# Shaping a minibinder for a DUF4304 protein

A phenylalanine on a loop is the landmark of this site on the target, a DUF4304 domain-containing protein from a Clostridiales bacterium. The starting design, a 67-residue minibinder, gathers two helices around that ring and lays its connecting loop across the neighbouring strands.

Target sequence: MENSNDELEIEREMKTLFAYFIERGFSYRYFYEKGGDSSCVYIYRFQRGKDFFDLREVSGGDELNFVVYANGNYQFPSLKYLYKKEFKKFSVKHLFKKPTAQEKREFFAVLLKEETKKENFFGIKL

Starting binder: MSKREEFEEALEEIKKDFFKFLRTFGFGSPPFNFSSSSSSGLSSEDLRKLYRQFRKTRIKNYLESLK

Here is the predicted structure of the unmutated complex.
Amino acid sequence: MENSNDELEIEREMKTLFAYFIERGFSYRYFYEKGGDSSCVYIYRFQRGKDFFDLREVSGGDELNFVVYANGNYQFPSLKYLYKKEFKKFSVKHLFKKPTAQEKREFFAVLLKEETKKENFFGIKL
Amino acid sequence: MSKREEFEEALEEIKKDFFKFLRTFGFGSPPFNFSSSSSSGLSSEDLRKLYRQFRKTRIKNYLESLK
């Protein structure tokens, strides 16, 4: 599978969307794994030292998943519960046209940037 | 709907979300390599541990969303 131009464009876009984290020493990494149902899982990882967070995307899936590893612990925060109003607006905006994968990633980046205004980012001191 | 009924609905949604999450779980990579033994899949014990961690986080987020 060719991973050249598309991967480089996605990397550029993800680094732009998550520039706040890049500027604070997080490194971006893209890779994939087989999922629990043997599908491919695409992982957009931002890592600083032992701490990281992932956006995880299943090929053909409807949602991104969010995972954090901080202070030796895994966390599975629900942005849907934390940002109910924003998720409702996003759903209404896409009632008649499914969001693209990039639109979903942009949406998560906006929410995660808002999360950085809190004292810590799921246990990661920024 | 009562607060108890709303919480029970949230618990069912969290359970459904866990099965969706399992599709995105990578068996051989950090942070999800819970077992030293197997590249062939998660044991029942590993699945129970994963669900407990998932549910704990999601219940916390639900309760925070009520404030």

Each trial alters the baseline, the best binder so far, and its changes carry forward only where stated. All structures and outcomes are computed predictions, judged at the interface rather than measured.

1. Ile14Phe is predicted to impair binding. In the binder's first helix, Ile14 rests against target Tyr81. A phenyl ring may be too bulky there, but the variant has no reliable pose to confirm this.

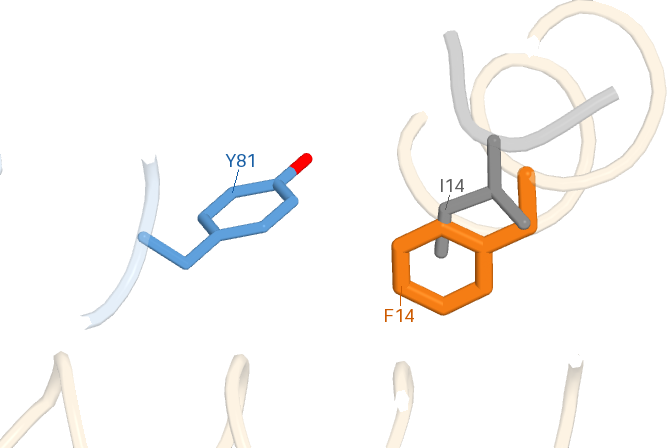
Ile14Phe beside target Tyr81, with the old side chain gray, the new one orange and target residues blue. Each close-up shows one of several predicted models, with close polar atoms joined by dashes; some don't hold up in repeat predictions, and the text doesn't count them.

2. Asp17Phe/Arg58Val is a large predicted loss. Binder Asp17 forms a salt bridge with target Lys80, while Arg58, in the second helix, hydrogen-bonds to the backbone of target Phe76. Neither hydrophobic replacement can make those bonds, and no dependable complex emerges.

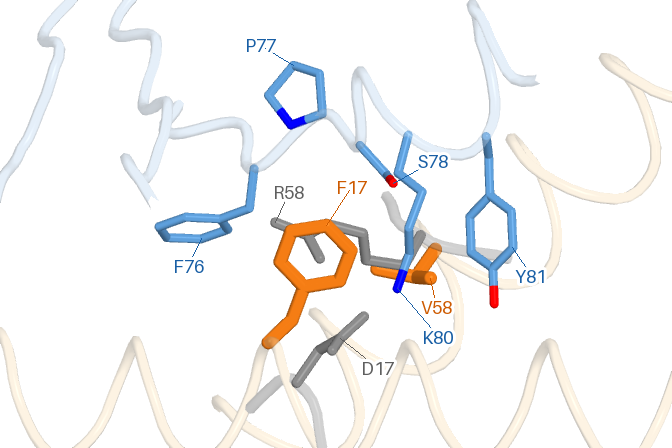
Asp17Phe/Arg58Val laid onto the earlier pose, near target Phe76, Ser78 and Lys80.

3. Phe25Glu/Asn61Ile gives a poorer predicted binder. The backbone of loop residue Phe25 bonds to target Gly36, and binder Asn61 bonds to the backbone of target Ser78. The variant's placement is uncertain; either the new charge or the lost amide could be responsible.

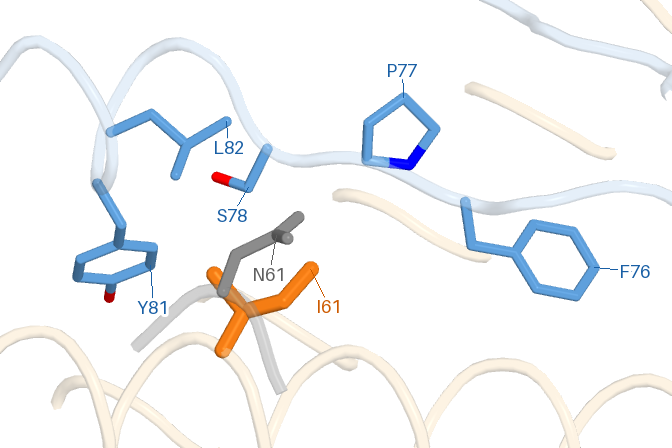
Asn61Ile among target Pro77, Ser78, Tyr81 and Leu82.

4. Thr57Tyr/Asn61Ile/Ser65Met is far inferior by the score. The original residues line the second helix where it meets target Phe76, Pro77, Ser78 and Tyr81. Bulkier, greasier replacements may crowd this face, though their contacts cannot be reliably modelled.

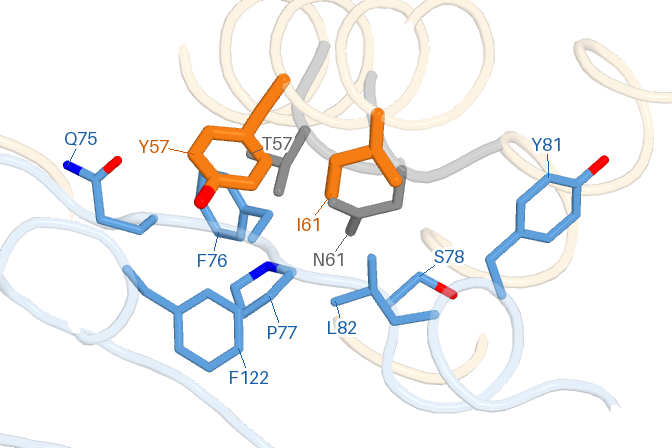
Thr57Tyr and Asn61Ile near target Phe76, Pro77 and Tyr81.

5. Asn61Glu is predicted to improve binding and becomes the baseline. Glutamate keeps the hydrogen bond to the target's Ser78 backbone and adds bonds to the Ser78 side chain and Leu79 backbone. Its longer reach and carboxylate probably suit these donors. Binder Glu13 also gains a hydrogen bond to target Tyr81.

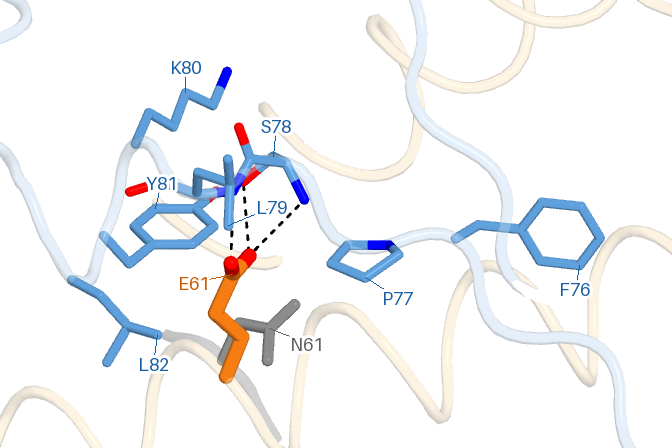
Asn61Glu beside target Ser78, Leu79, Tyr81 and Leu82.

6. Phe25Leu/Phe27Pro brings a predicted gain, and both changes carry forward. Binder position 25 trades its backbone bond with target Gly36 for packing against Tyr74, while position 27 moves from target Gly35 and Gly36 to Glu33. Binder Thr24 gains a backbone hydrogen bond to target Arg56. Proline may steady the loop, but neither change is tested alone.

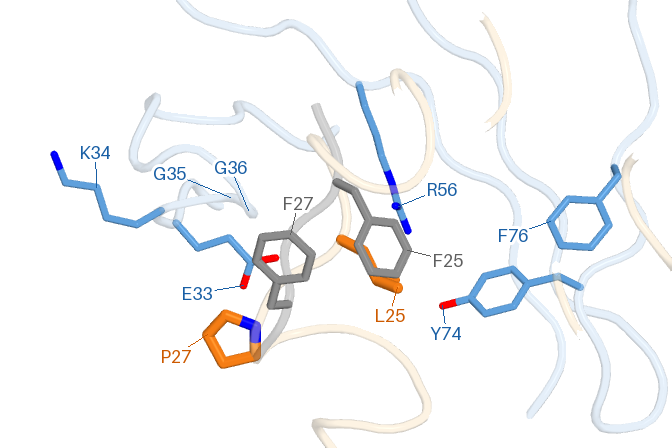
Phe25Leu/Phe27Pro with target Glu33, Gly36 and Tyr74.

7. Ser29Asp/Arg58Gln is inferior by the score. In the binder loop, Asp29 turns serine's hydrogen bonds with target Arg45 and Arg56 into salt bridges, but sits near the target's acidic Glu33 and Asp54, which may repel it. Gln58 retains the bonds to the target's Phe76 and Pro77 backbone.

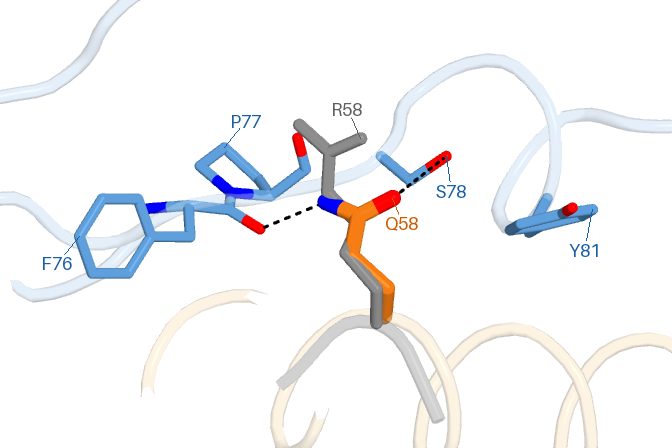
Arg58Gln alongside target Phe76, Pro77 and Ser78.

8. Arg23Ser/Leu50Trp makes a much poorer predicted binder. Ser23, in the first helix, replaces a salt bridge to target Asp37 with hydrogen bonds. Trp50 reaches target Tyr74 as well as Phe76, while binder Phe21 loses its contact with Tyr74. The missing charge pair or the intruding ring could explain the drop.

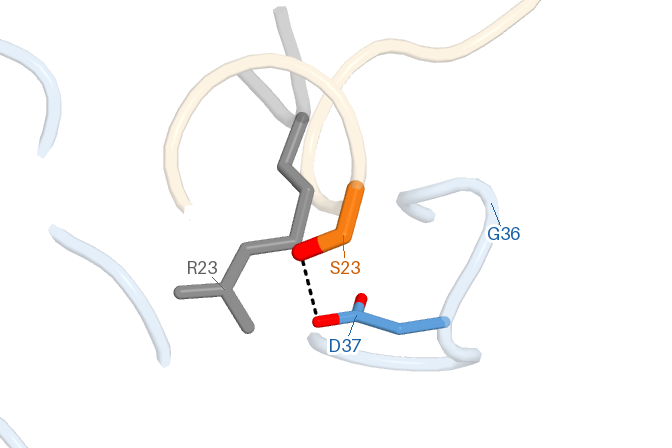
Arg23Ser next to target Gly36 and Asp37.

9. Arg58Gln alone is a predicted loss. Glutamine keeps the bond to the target's Phe76 backbone and adds one to Ser78, but drops the bond to Pro77. Binder Ser29 also loses its bonds to target Arg45 and Arg56, suggesting that the effect spreads across the interface.

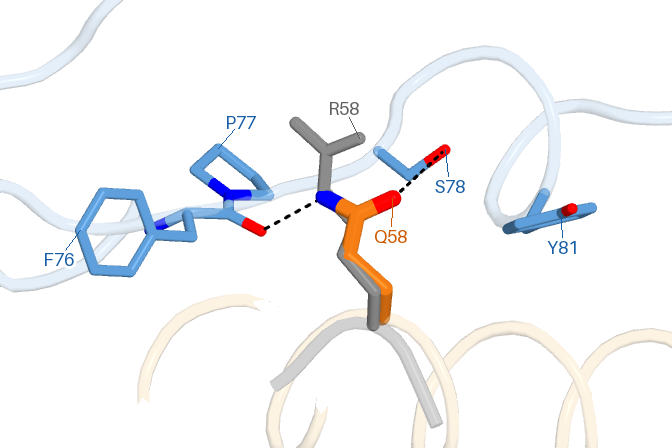
Arg58Gln with target Phe76, Pro77, Ser78 and Tyr81.

10. Thr57Ala/Arg58Gln/Glu61Asp leaves predicted binding about unchanged, so the baseline stays. Ala57 still touches target Phe76, and Gln58 bonds to the Phe76 and Pro77 backbone. The shorter Asp61 holds the target's Ser78 backbone but withdraws from Pro77 and Tyr81. The accompanying changes apparently offset the cost of Gln58.

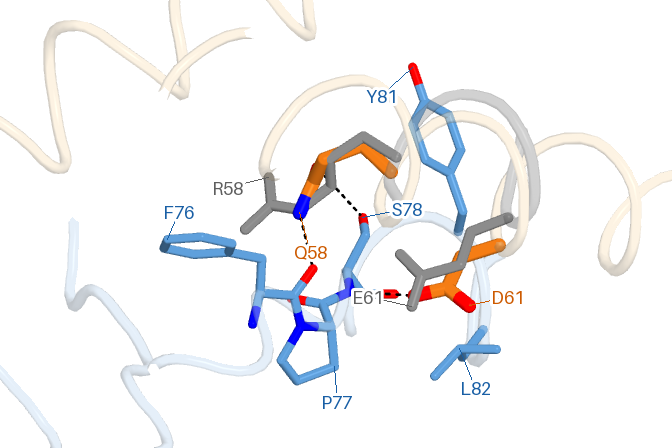
Arg58Gln and Glu61Asp near target Phe76, Ser78 and Leu82.

11. Asp17Glu/Phe54Leu/Glu61Lys is predicted to impair binding greatly. It removes the binder's Phe54 ring from target Phe76, lengthens the partner of target Lys80, and puts a positive charge where glutamate bonds to the target's Ser78 backbone. Without a trustworthy pose, these effects remain unresolved.

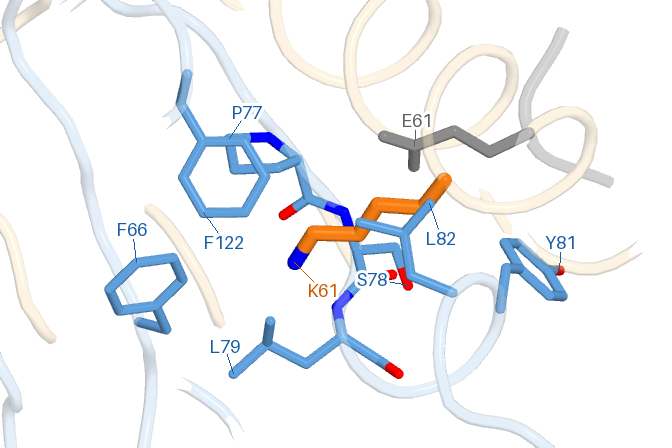
Glu61Lys overlaid on the earlier pose, near target Ser78, Leu79 and Leu82.

12. Arg23Trp/Gly26Phe/Arg58Ala produces a large predicted loss. The binder gives up the side chains that pair with target Asp37 and bond to the Phe76 and Pro77 backbone. Gly26 only grazes target Glu33 and Lys34, but its flexibility may help the loop turn. The new contacts are uncertain.

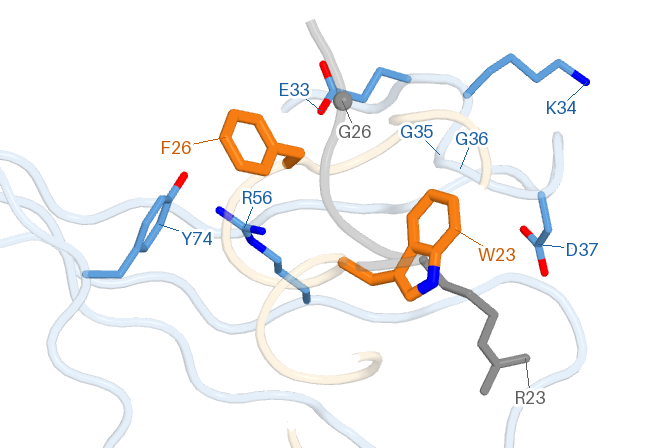
Arg23Trp and Gly26Phe laid onto the earlier pose, near target Glu33, Lys34 and Asp37.

13. Gly28Trp/Thr57Tyr/Arg58Ser is far inferior by the score. The backbone of binder Gly28 bonds to target Glu33 and Arg45, and Thr57 lies against target Phe76. Large rings may not fit, and serine probably cannot reach the partners of Arg58. No convincing pose is found.

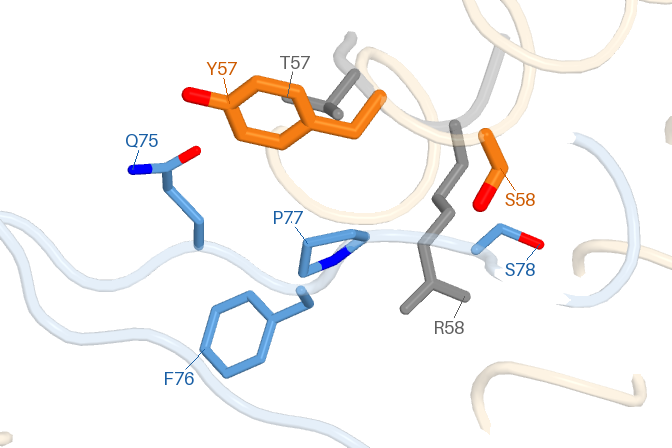
Thr57Tyr and Arg58Ser beside target Phe76, Pro77 and Ser78.

14. Ser29Asp/Gln53Glu/Glu61Asn is roughly level by the score and is not kept. Asp29 again pairs with target Arg45 and Arg56 while lying near Glu33. Glu53 preserves contact with target Phe76, and Asn61 keeps the bond to the target's Ser78 backbone. Gains and costs may cancel.

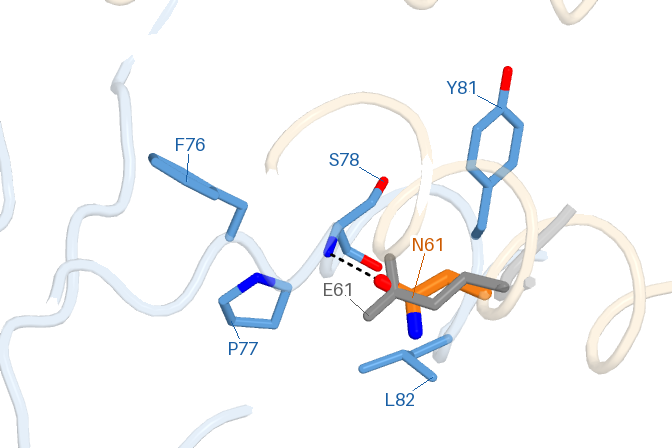
Glu61Asn with target Ser78, Tyr81 and Leu82.

15. Leu25Ile/Leu50Ala yields a much poorer predicted binder. These leucines lean on target Tyr74 and Phe76, respectively. Isoleucine branches closer to the backbone and may distort the loop, while alanine would cover less of Phe76. The variant cannot be placed with confidence.

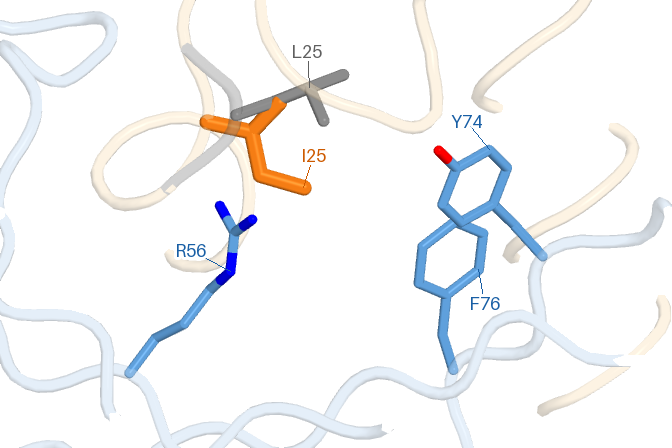
Leu25Ile near target Arg56, Tyr74 and Phe76.

16. Pro27Ala/Phe54Ile is predicted to impair binding sharply. Binder Pro27 sits against target Glu33, and Phe54 against target Phe76. A looser loop or lost aromatic packing could be responsible, though there is no reliable pose to inspect.

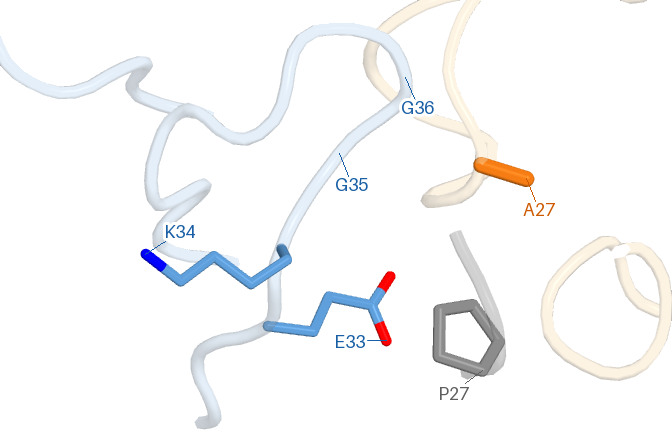
Pro27Ala overlaid on the earlier pose, beside target Glu33 through Gly36.

17. With Pro27Ile/Ser29Ile, the predicted loss is large. The binder loses the proline beside target Glu33 and the hydroxyl that bonds to target Arg45 and Arg56. Bulky hydrocarbons seem ill suited to this charged patch, although their placement is uncertain.

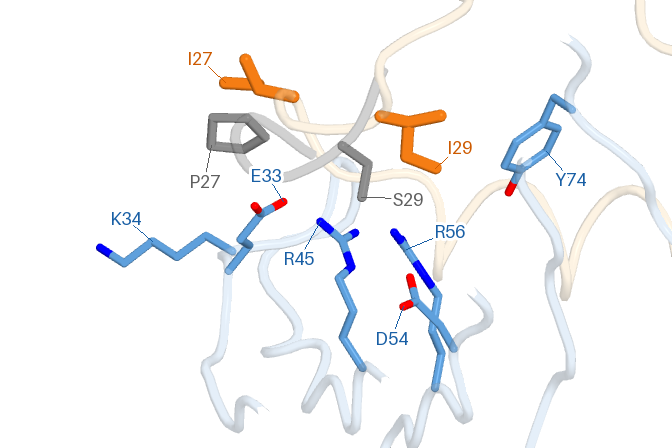
Pro27Ile/Ser29Ile among target Glu33, Arg45 and Arg56.

18. Ser29Asp alone is a poorer predicted binder. Salt bridges to target Arg45 and Arg56 replace serine's hydrogen bonds, but the carboxylate lies near target Glu33 and Asp54. Binder Pro27 and Pro30 lose contact with target Glu33 and Tyr74, respectively. Repulsion and lost packing plausibly outweigh the new attraction.

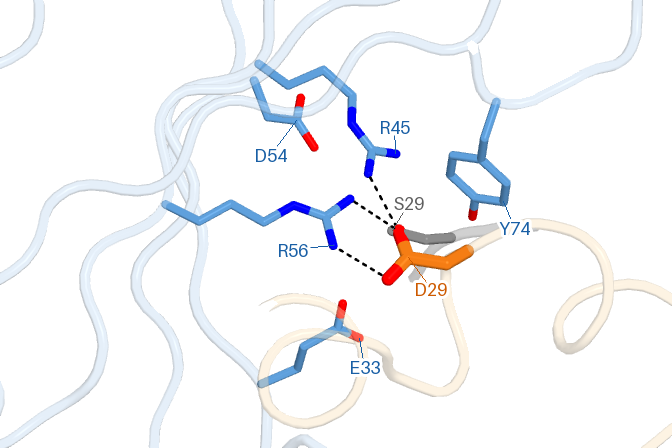
Ser29Asp amid target Glu33, Arg45, Asp54 and Arg56.

19. Gly28Ser/Arg58Gln/Glu61Asp is superior by the score and becomes the baseline. Ser28 keeps glycine's backbone bonds to target Glu33 and Arg45, adds side-chain bonds to both, and touches target Phe31. Gln58 and Asp61 maintain bonds to the target backbone from Phe76 to Ser78. Comparison with trial 10 points toward Ser28, but that variant also carries Thr57Ala, so serine's contribution is not isolated.

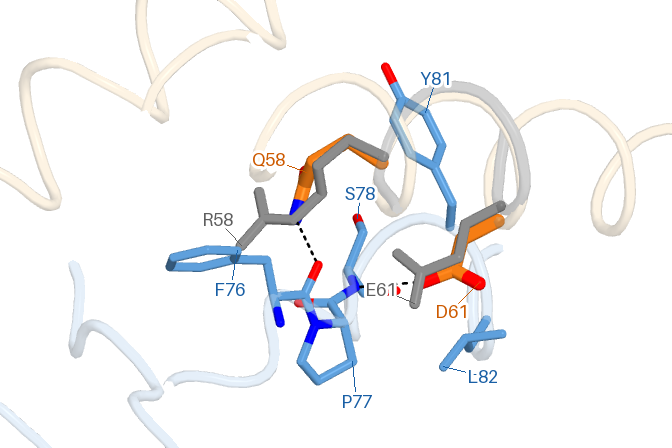
Arg58Gln and Glu61Asp facing target Phe76, Pro77, Ser78 and Leu82.

The best design overall comes from trial 19 and carries Phe25Leu/Phe27Pro/Gly28Ser/Arg58Gln/Asn61Asp relative to the start. It is a far better predicted binder than the starting design, with a confidently modelled interface.

Final binder: MSKREEFEEALEEIKKDFFKFLRTLGPSSPPFNFSSSSSSGLSSEDLRKLYRQFRKTQIKDYLESLK

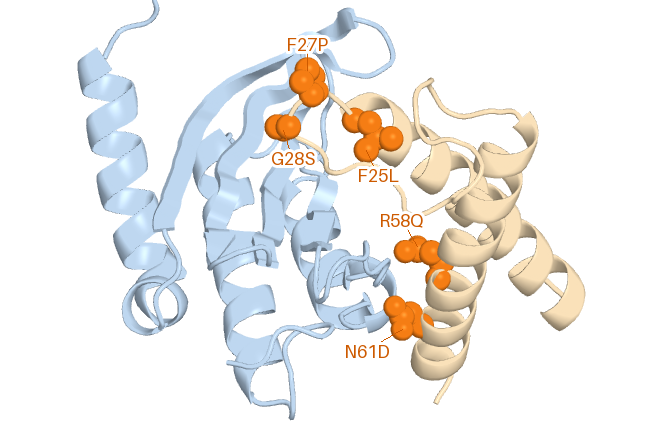
The whole final complex, with the target pale blue, the binder pale orange and side chains that differ from the start as orange spheres.

For this target, the predictions favor a nonpolar surround for Phe76, supplied by binder Phe21, Leu50 and Phe54, with Gln53 and Thr57 alongside. Binder Ile14, Tyr62 and Ser65 cover target Tyr81. Complementary charges complete the helical contacts: binder Glu13 and Asp17 pair with target Lys80, Lys20 with target Glu63, and Arg23 with target Asp37.

Along the target backbone from Phe76 to Ser78, the models favor a hydrogen-bond donor at binder position 58 and an acceptor, preferably acidic, at 61. Context matters, since Gln58 is a predicted loss alone yet belongs to the best combination. In the binder loop, they favor Leu25 and Pro27 together, then small, neutral hydroxyl side chains at 28 and 29 for the mixed charges of target Glu33, Arg45 and Arg56.

The predictions argue against phenylalanine at binder position 14 and aspartate introduced alone at 29. They also disfavor bulky hydrophobic replacements at 26 to 29, nonpolar residues at 58 or 61, and resizing Leu50 or Phe54, though those warnings rest on combined changes.